# Swapping antibody residues against a molybdopterin synthase subunit

The target is the molybdopterin synthase sulfur carrier subunit from Caldilineaceae.

Target sequence: MEVRVRLFATLRQQAGWSQQPLTLPDGATLRDALAEIDRQYPALSIGTRTFYAAVNQEYAKGEQLLRDGDEVAIFPPVSGGGIDERMTRWQDDGTAG

Starting antibody Fv, numbered sequentially along each chain: VH: EVQLVESGGGLVQPGGSLRLSCAASGFTFSRYDIHWVRQAPGKGLEWVAVVFIEYGVTNYADSVKGRFTISADTSKNTAYLQMNSLRAEDTAVYYCSRPLSVDSWYPAYWGQGTLVTVSS VL: DIQMTQSPSSLSASVGDRVTITCRASQDTDGGVAWYQQKPGKAPKLLIYSDSTLQSGVPSRFSGSRSGTDFTLTISSLQPEDFATYYCQQYDIDRLTWTFGQGTKVEIK

Co-folded model of the target and the binder:
């Protein structure tokens, strides 16, 4: 199956793209999609940073099943500039700006 | 000046529907997350839903998931809360709120609230 | 799930008293805590964000602090306009939600 991956904020800047297709086995979950993105784009550090995902514009957790044509959005909880210093878990130091 | 103005509250029977509006002005609407927070009479604040307008992403409290739908219309600078299958426990003043900045999660700007009463 | 437990649920105090309100998070989080004042019939007003940063226009008698998962709002010398209900709030990073404490009502003695 194929899904569309969308990146926002600093993730988009780090990847150099905002939207790409991703091929997954049938029956794949959101967790499987995130693992595959981490494998194809290791500079994003998906496996070691806190990111959030949405499936078809609704916030989703890793166990959600994906279907052909789904959109997977990946975003930080807060993008850079004026942020609380204690929100470092969902933003890498220095990568927001 | 940042302003949020809620409307659409009223009396509705259990099982009914109601649509709330949050008209926004004084800021770039599409760049913010807009939230609904409710307060039952004599009770505390309960977060209900969010729309991250730039990301096109929504989220809901478990108590309303499947019954309420949050949306935004950037051409009207207005967020909406469609409330279906209403219950007595949904009786509350409903506030819309915006965080302090686009990079903040602290509700800083609030409307005046709109009262929803669910009663037979 | 992050739960914010406020204590006390209410207190009685006199003008000039030092008032302390505590909020405890059920787990350590990356987000800061904010404090709100609410008077009857009004929307909440932001007092403090990021644990200790005073919002513009808020009197300096209000202060906030953090020790681990315990967060404290202090009013150094209570004024007549400070009789209200106070809420702590934190961002729940795992759920993308705002979580509020149950509130503390500050009443005149």
């Amino acid at each position: 199956m194929e899904v569309r991956v969308r990146l926002f904020a600093t993730l988009r800047q780090q990847a150099g793209w905002s939207q790409q297709p991703l091929t997954l086995p049938d029956g794949a979950t959101l967790r499987d999609a995130l693992a595959e993105i981490d494998r194809q784009y290791p500079a994003l550090s998906i496996g070691t940073r806190t990111f959030y995902a949405a499936v078809n514009q609704e916030y989703a957790k890793g166990e959600q099943l994906l279907r052909d044509g789904d959109e997977v959005a990946i975003f930080p909880p807060v993008s850079g500039g004026g942020i609380d210093e204690r929100m470092t878990r969902w933003q890498d130091d220095g990568t927001a700006g | 000046e940042v302003q949020l103005v809620e409307s659409g509250g009223g009396l509705v029977q259990p099982g009914g529907s109601l649509r709330l509006s949050c008209a926004a002005s004084g800021f770039t609407f599409s760049r913010y997350d807009i939230h609904w927070v409710r307060q039952a009479p004599g009770k505390g604040l309960e977060w209900v839903a969010v729309v991250f307008i730039e990301y096109g992403v929504t989220n809901y409290a478990d108590s309303v998931k499947g019954r309420f739908t949050i949306s935004a219309d950037t051409s009207k600078n207005t967020a909406y809360l469609q409330m279906n299958s209403l219950r007595a426990e949904d009786t509350a003043v409903y506030y819309c709120s915006r965080p302090l900045s686009v990079d903040s999660w602290y509700p800083a700007y609030w409307g005046q609230g709109t009262l929803v009463t669910v009663s037979s | 799930d992050i739960q914010m437990t406020q204590s006390p649920s209410s207190l009685s105090a006199s003008v000039g008293d030092r008032v302390t309100i505590t909020c405890r998070a059920s787990q350590d989080t990356d987000g800061g805590v904010a404090w709100y004042q609410q008077k009857p019939g009004k929307a909440p007003k932001l007092l403090i964000y990021s644990d200790s940063t005073l919002q513009s226009g808020v009197p300096s008698r209000f202060s906030g602090s953090r020790s681990g998962t315990d967060f404290t709002l202090t009013i150094s010398s209570l004024q007549p306009e400070d009789f209200a209900t106070y809420y702590c709030q934190q961002y729940d990073i795992d759920r993308l939600t705002w979580t509020f404490g149950q509130g503390t009502k500050v009443e005149i003695k």

Every structure and binding effect here comes from computation rather than measurement.

1. Light-chain Gly32, in CDR-L1, grazes target Asp84 and Arg86. Which way does Gly32Ser shift predicted affinity? Neither way, so the starting design remains the baseline. Serine brushes only Arg86, and a new salt bridge between heavy-chain Lys65 and target Glu58 brings no evident benefit.

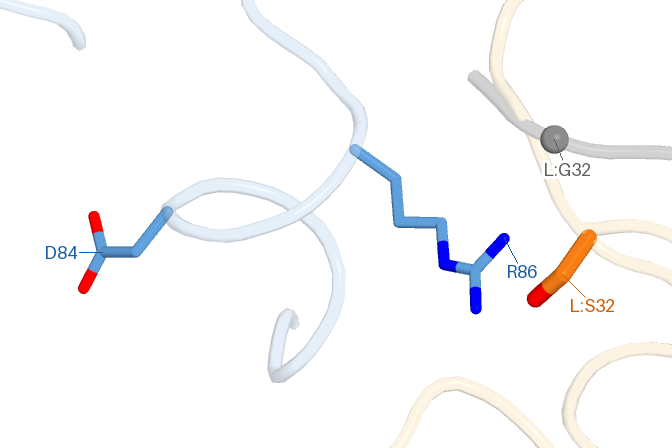
Light-chain Gly32Ser beside target Asp84 and Arg86, with the old side chain gray, the new one orange and target residues blue. Dashes in these pictures mark polar contacts in a single prediction; the discussion ignores those that don't recur across predictions.

2. Heavy-chain Tyr55, in CDR-H2, rests against target Phe8 and Phe75. Which is predicted to bind more tightly, Tyr55Glu or the baseline? The baseline. The variant has no reliable pose, but a charged carboxylate is probably a poor partner for two aromatic rings.

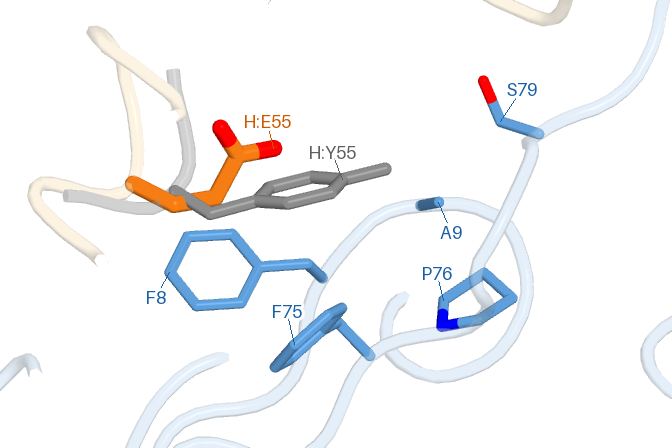
Heavy-chain Tyr55Glu, overlaid on the earlier pose, near target Phe8 and Phe75.

3. Does heavy-chain Tyr55Phe, at that same aromatic contact, gain binding? No, it is predicted to lose binding, again without a dependable pose. Phenylalanine lacks only the hydroxyl, so that group seems to matter, although the baseline's contacts do not show why.

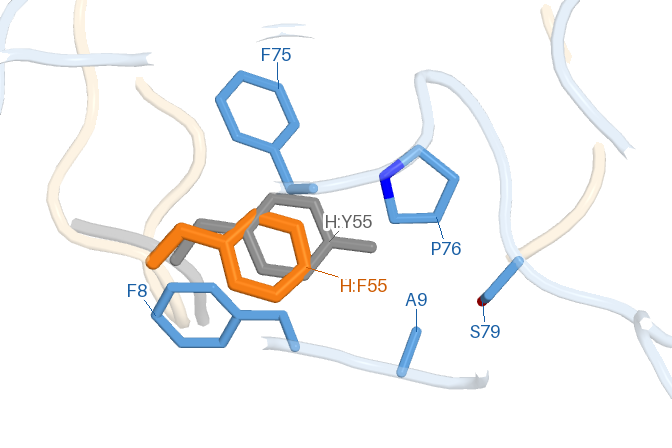
Heavy-chain Tyr55Phe, overlaid on the earlier pose, near target Phe8, Phe75 and Pro76.

4. Light-chain Arg95, in CDR-L3, just reaches target Tyr59. Where does Arg95Glu move affinity? Upward, by prediction, and this becomes the baseline. Glutamate forms a salt bridge with target Lys61, while light-chain Asp30 gains packing against target Arg86 and light-chain Ile93 loses its packing against target Tyr52. Removing a positive charge near Lys61 may count as much as the bridge.

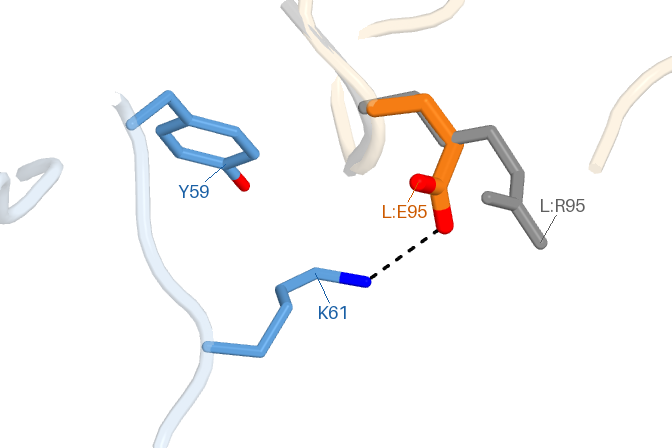
Light-chain Arg95Glu with target Tyr59 and Lys61.

5. Heavy-chain Trp105, in CDR-H3, leans on target Met87. Is Trp105Met or the baseline the tighter predicted binder? They look equivalent, and tryptophan stays. Methionine covers target Val78 and Met87, while light-chain Asp30 loses its packing against target Arg86. A flexible hydrophobic side chain apparently serves as well as the ring.

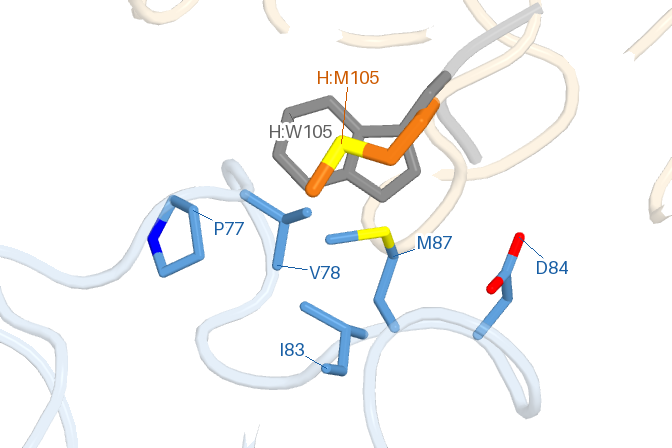
Heavy-chain Trp105Met with target Val78 and Met87.

6. Light-chain Thr97, in CDR-L3, has no lasting contact with the target. Is Thr97Ser a gain-of-binding variant? Yes, a gain is predicted, and the swap joins the baseline. Serine makes no steady contact either, and heavy-chain Val57 stops packing against target Tyr59, so the contacts leave this gain unexplained.

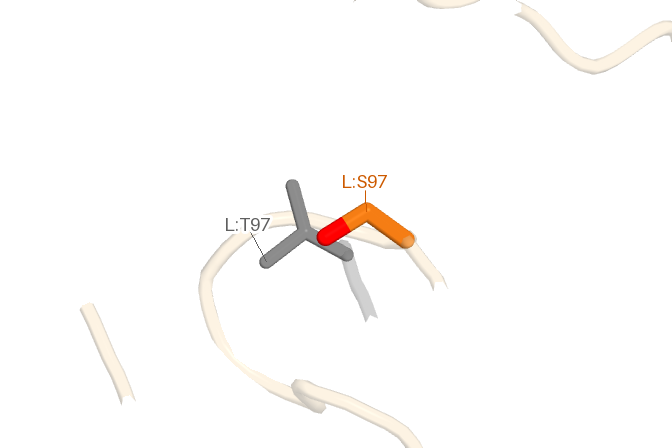
Light-chain Thr97Ser, with no target residue near enough to draw.

7. Heavy-chain Val57, in CDR-H2, nestles against target Ala54 and Phe75. What does Val57Met do to affinity? Predicted affinity drops sharply. Methionine reaches target Tyr59 and Phe75 but gives up Ala54. This spot probably suits a compact, branched side chain better than a long one.

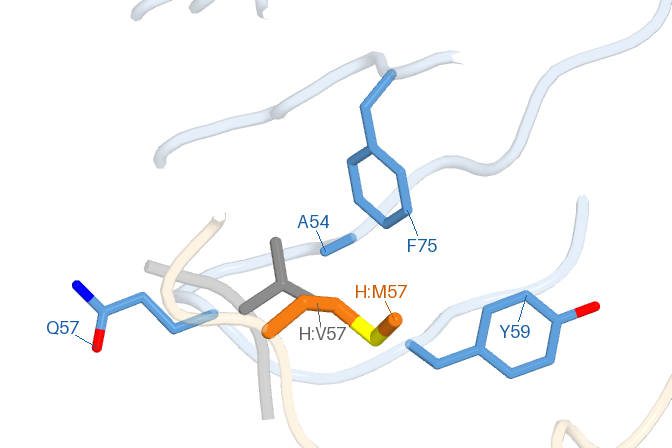
Heavy-chain Val57Met among target Ala54, Tyr59 and Phe75.

8. Heavy-chain Val57Asn + light-chain Thr29Ile changes that same valine and a CDR-L1 threonine with no steady target contact. Which binds better, variant or baseline? The baseline, by a wide predicted margin, and the variant's pose is uncertain. A polar amide against target Ala54 and Phe75 is a plausible cost, but the two swaps cannot be separated.

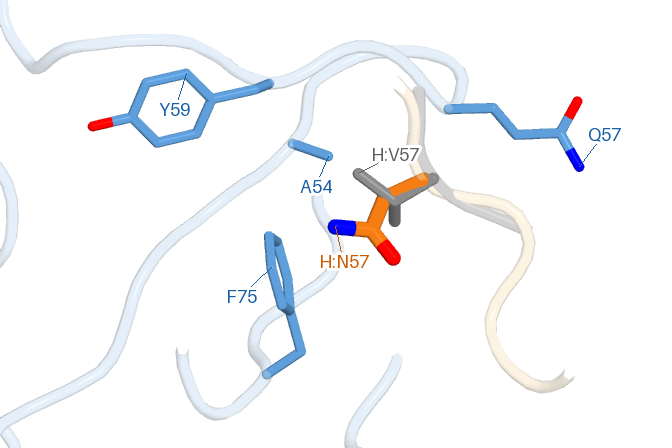
Heavy-chain Val57Asn, overlaid on the earlier pose, near target Ala54 and Phe75.

9. Heavy-chain Asn59, in CDR-H2, lies against target Tyr59, and heavy-chain Asp103, in CDR-H3, skims target Val78. Does Asn59Gly + Asp103Lys gain binding? No, the predicted loss is large, and no trustworthy pose emerges. Glycine removes a packing side chain and lysine reverses a charge; either or both could be responsible.

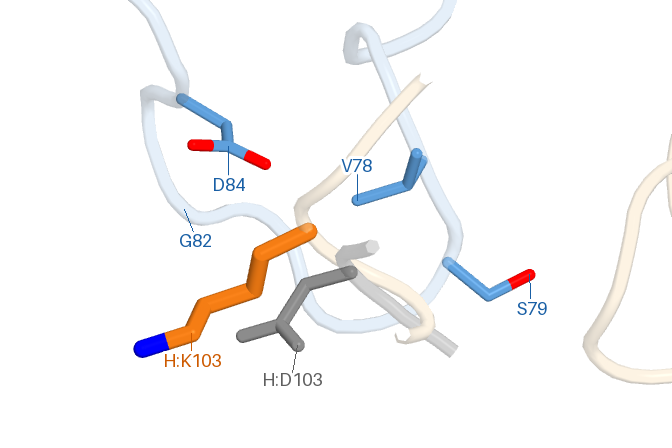
Heavy-chain Asp103Lys near target Val78, Ser79 and Asp84.

10. Heavy-chain Trp105 contacts target Met87, and light-chain Glu95 pairs with target Lys61. In which direction does Trp105Phe + Glu95Ser push affinity? It is likely unchanged, and the baseline stands. Phenylalanine meets target Val78 and Met87, heavy-chain Val102 picks up target Ser79, and serine loses the salt bridge. Either the added packing compensates or the bridge contributes little.

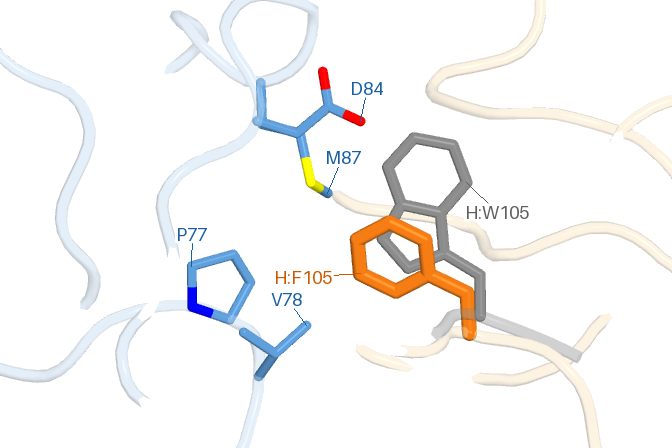
Heavy-chain Trp105Phe with target Val78 and Met87.

11. In CDR-H2, heavy-chain Phe52 brushes target Ser79 and heavy-chain Glu54 brushes target Phe8. Which is expected to hold more tightly, Phe52Ile + Glu54Ile or the baseline? The variant, and both swaps carry forward. Ile52 grazes target Phe75, and Ile54 settles against target Val78. Heavy-chain Tyr55 now hydrogen-bonds to the backbone of target Pro76, and heavy-chain Val57 regains target Tyr59. Trading a charge for hydrocarbon plausibly suits this nonpolar patch, though neither swap is tested alone.

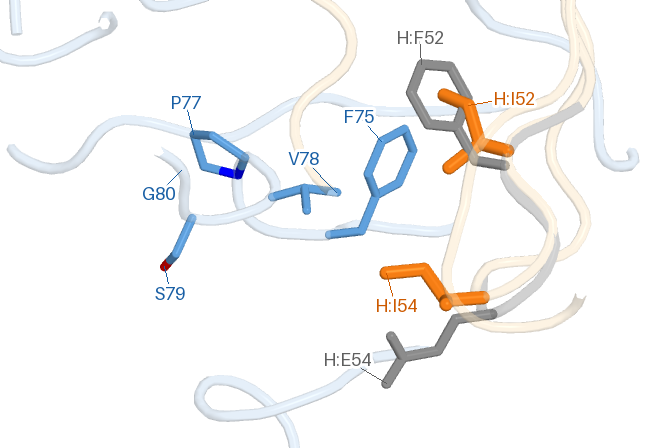
Heavy-chain Phe52Ile + Glu54Ile near target Phe75, Val78 and Ser79.

12. In CDR-L3, light-chain Asp94 makes a backbone hydrogen bond to target Tyr59, while light-chain Glu95 bridges to target Lys61. Should Asp94Glu + Glu95Trp count as a gain? No, predicted binding weakens. Glu94 keeps the hydrogen bond and takes over the salt bridge, and both new residues press against Lys61. However, the pose moves and heavy-chain Tyr55 loses its bond to target Pro76, perhaps because of tryptophan's bulk.

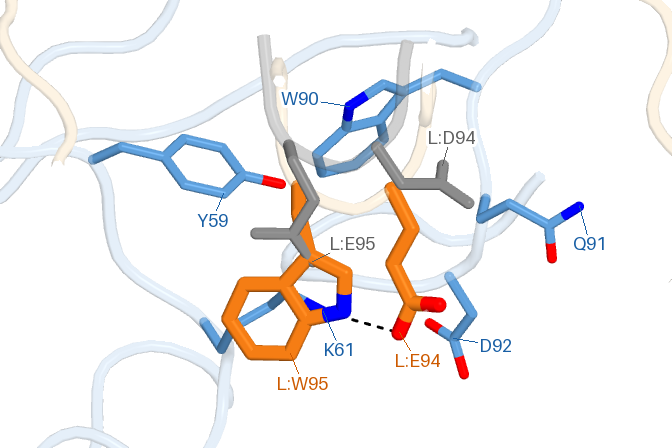
Light-chain Asp94Glu + Glu95Trp with target Tyr59 and Lys61.

13. Heavy-chain Asp33, in CDR-H1, makes no steady target contact, while light-chain Asp94 bonds to target Tyr59. Which way does Asp33Pro + Asp94Glu shift affinity? Predicted affinity rises, and the pair enters the baseline. The pose shifts, yet proline stays clear of the target and Glu94 keeps the same backbone bond. Proline may stiffen its loop, but the contacts neither explain the gain nor assign it to one swap.

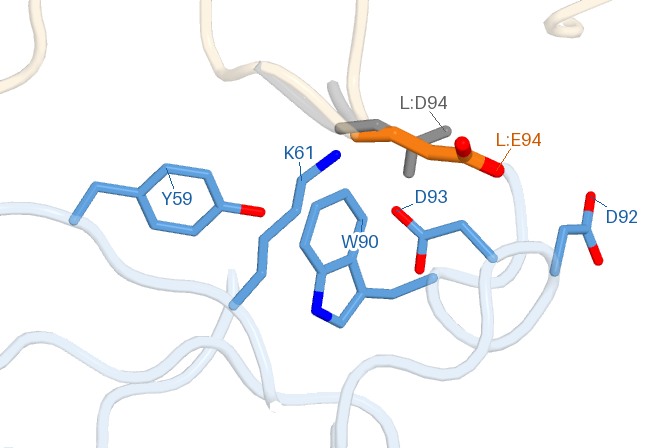
Light-chain Asp94Glu near target Tyr59 and Lys61.

14. Light-chain Ser52, in CDR-L2, has no persistent target contact. Does Ser52Thr or the baseline bind more tightly? Neither is predicted to lead, so serine stays. The pose moves, but threonine also makes no steady contact, which probably makes its extra methyl group harmless.

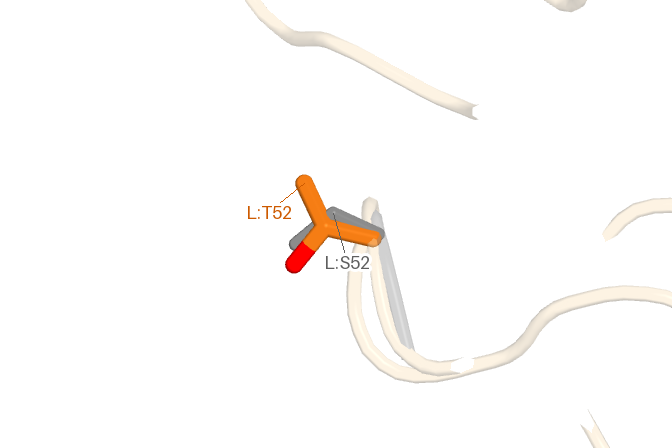
Light-chain Ser52Thr, with the old binder overlaid on the new pose and no target residue near enough to draw.

15. Light-chain Gly32 now grazes only target Arg86. Does Gly32Ser gain binding on this baseline? No, it brings a steep predicted loss. Serine hydrogen-bonds to Arg86, but the pose shifts, and heavy-chain Tyr55, Val102 and Trp105 lose their respective holds on target Pro76, Val78 and Arg86. The same swap was neutral in variant 1, suggesting that the present arrangement is less able to accommodate a side chain here.

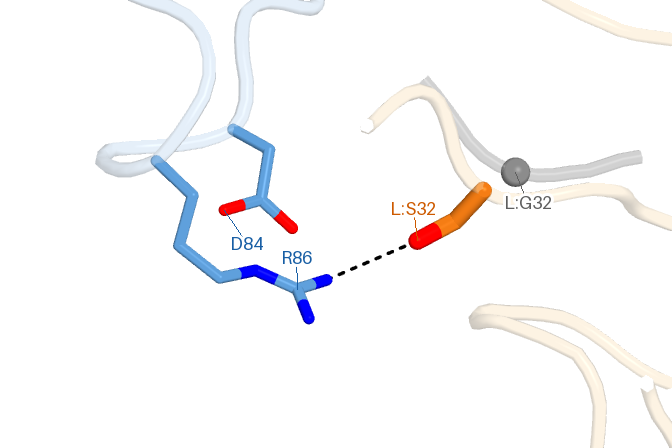
Light-chain Gly32Ser with target Asp84 and Arg86.

16. Light-chain Gly32Ser + Ser52Thr alters both the glycine beside target Arg86 and the CDR-L2 serine that lacks steady contact. Where does affinity go? Far downward, by prediction. Ser32 merely brushes Arg86, and in the shifted pose heavy-chain Val102 leaves target Val78, although heavy-chain Tyr55 gains packing against target Pro76 and light-chain Ile93 against target Trp90. The two single-swap variants point to Gly32Ser as the likely cause.

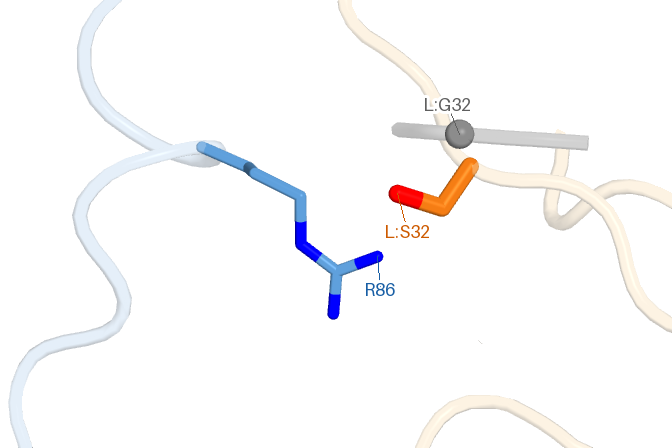
Light-chain Gly32Ser beside target Arg86.

The best design is variant 13, with a confidently modelled interface and far better predicted binding than the start. It carries heavy-chain Asp33Pro + Phe52Ile + Glu54Ile and light-chain Asp94Glu + Arg95Glu + Thr97Ser.

Final sequence: VH: EVQLVESGGGLVQPGGSLRLSCAASGFTFSRYPIHWVRQAPGKGLEWVAVVIIIYGVTNYADSVKGRFTISADTSKNTAYLQMNSLRAEDTAVYYCSRPLSVDSWYPAYWGQGTLVTVSS VL: DIQMTQSPSSLSASVGDRVTITCRASQDTDGGVAWYQQKPGKAPKLLIYSDSTLQSGVPSRFSGSRSGTDFTLTISSLQPEDFATYYCQQYDIEELSWTFGQGTKVEIK

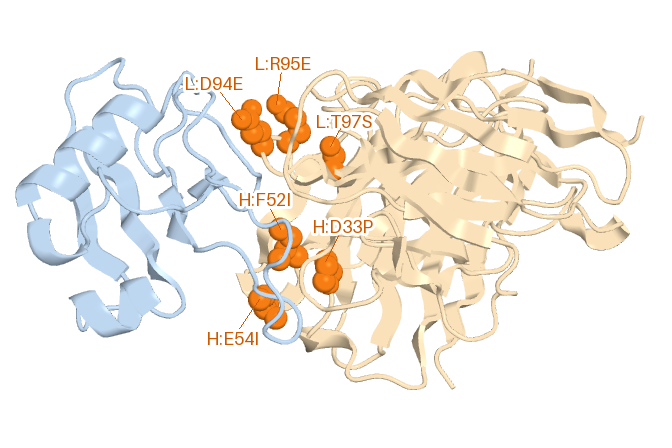
The whole final complex, with the target pale blue, the binder pale orange and side chains that differ from the start as orange spheres.

What does this target want from a binder? The predictions favor a closely fitted, largely hydrophobic CDR-H2 over target Phe8, Ala54, Tyr59, Phe75 and Val78. That means heavy-chain Tyr55 with its hydroxyl, compact Val57, and isoleucines at 52 and 54 as a pair. Heavy-chain Thr58 anchors this loop through backbone hydrogen bonds to target Gln57 and Tyr59, while heavy-chain 105 tolerates several large hydrophobic side chains.

On the light chain, the favored design sets acidic Glu95 against target Lys61 and Asp51 against target Arg86. Ile93 and Glu94 make backbone hydrogen bonds to target Tyr52 and Tyr59, and Leu96 rests against both rings. Light-chain Ser97 and heavy-chain Pro33 belong to improved variants without steadily touching the target.

The predictions disfavor glutamate or phenylalanine at heavy-chain 55, methionine at heavy-chain 57, arginine at light-chain 95 and, in the final arrangement, serine in place of light-chain Gly32. Asparagine at heavy-chain 57, glycine at heavy-chain 59, lysine at heavy-chain 103 and tryptophan at light-chain 95 are also suspect, though each appears only alongside another swap.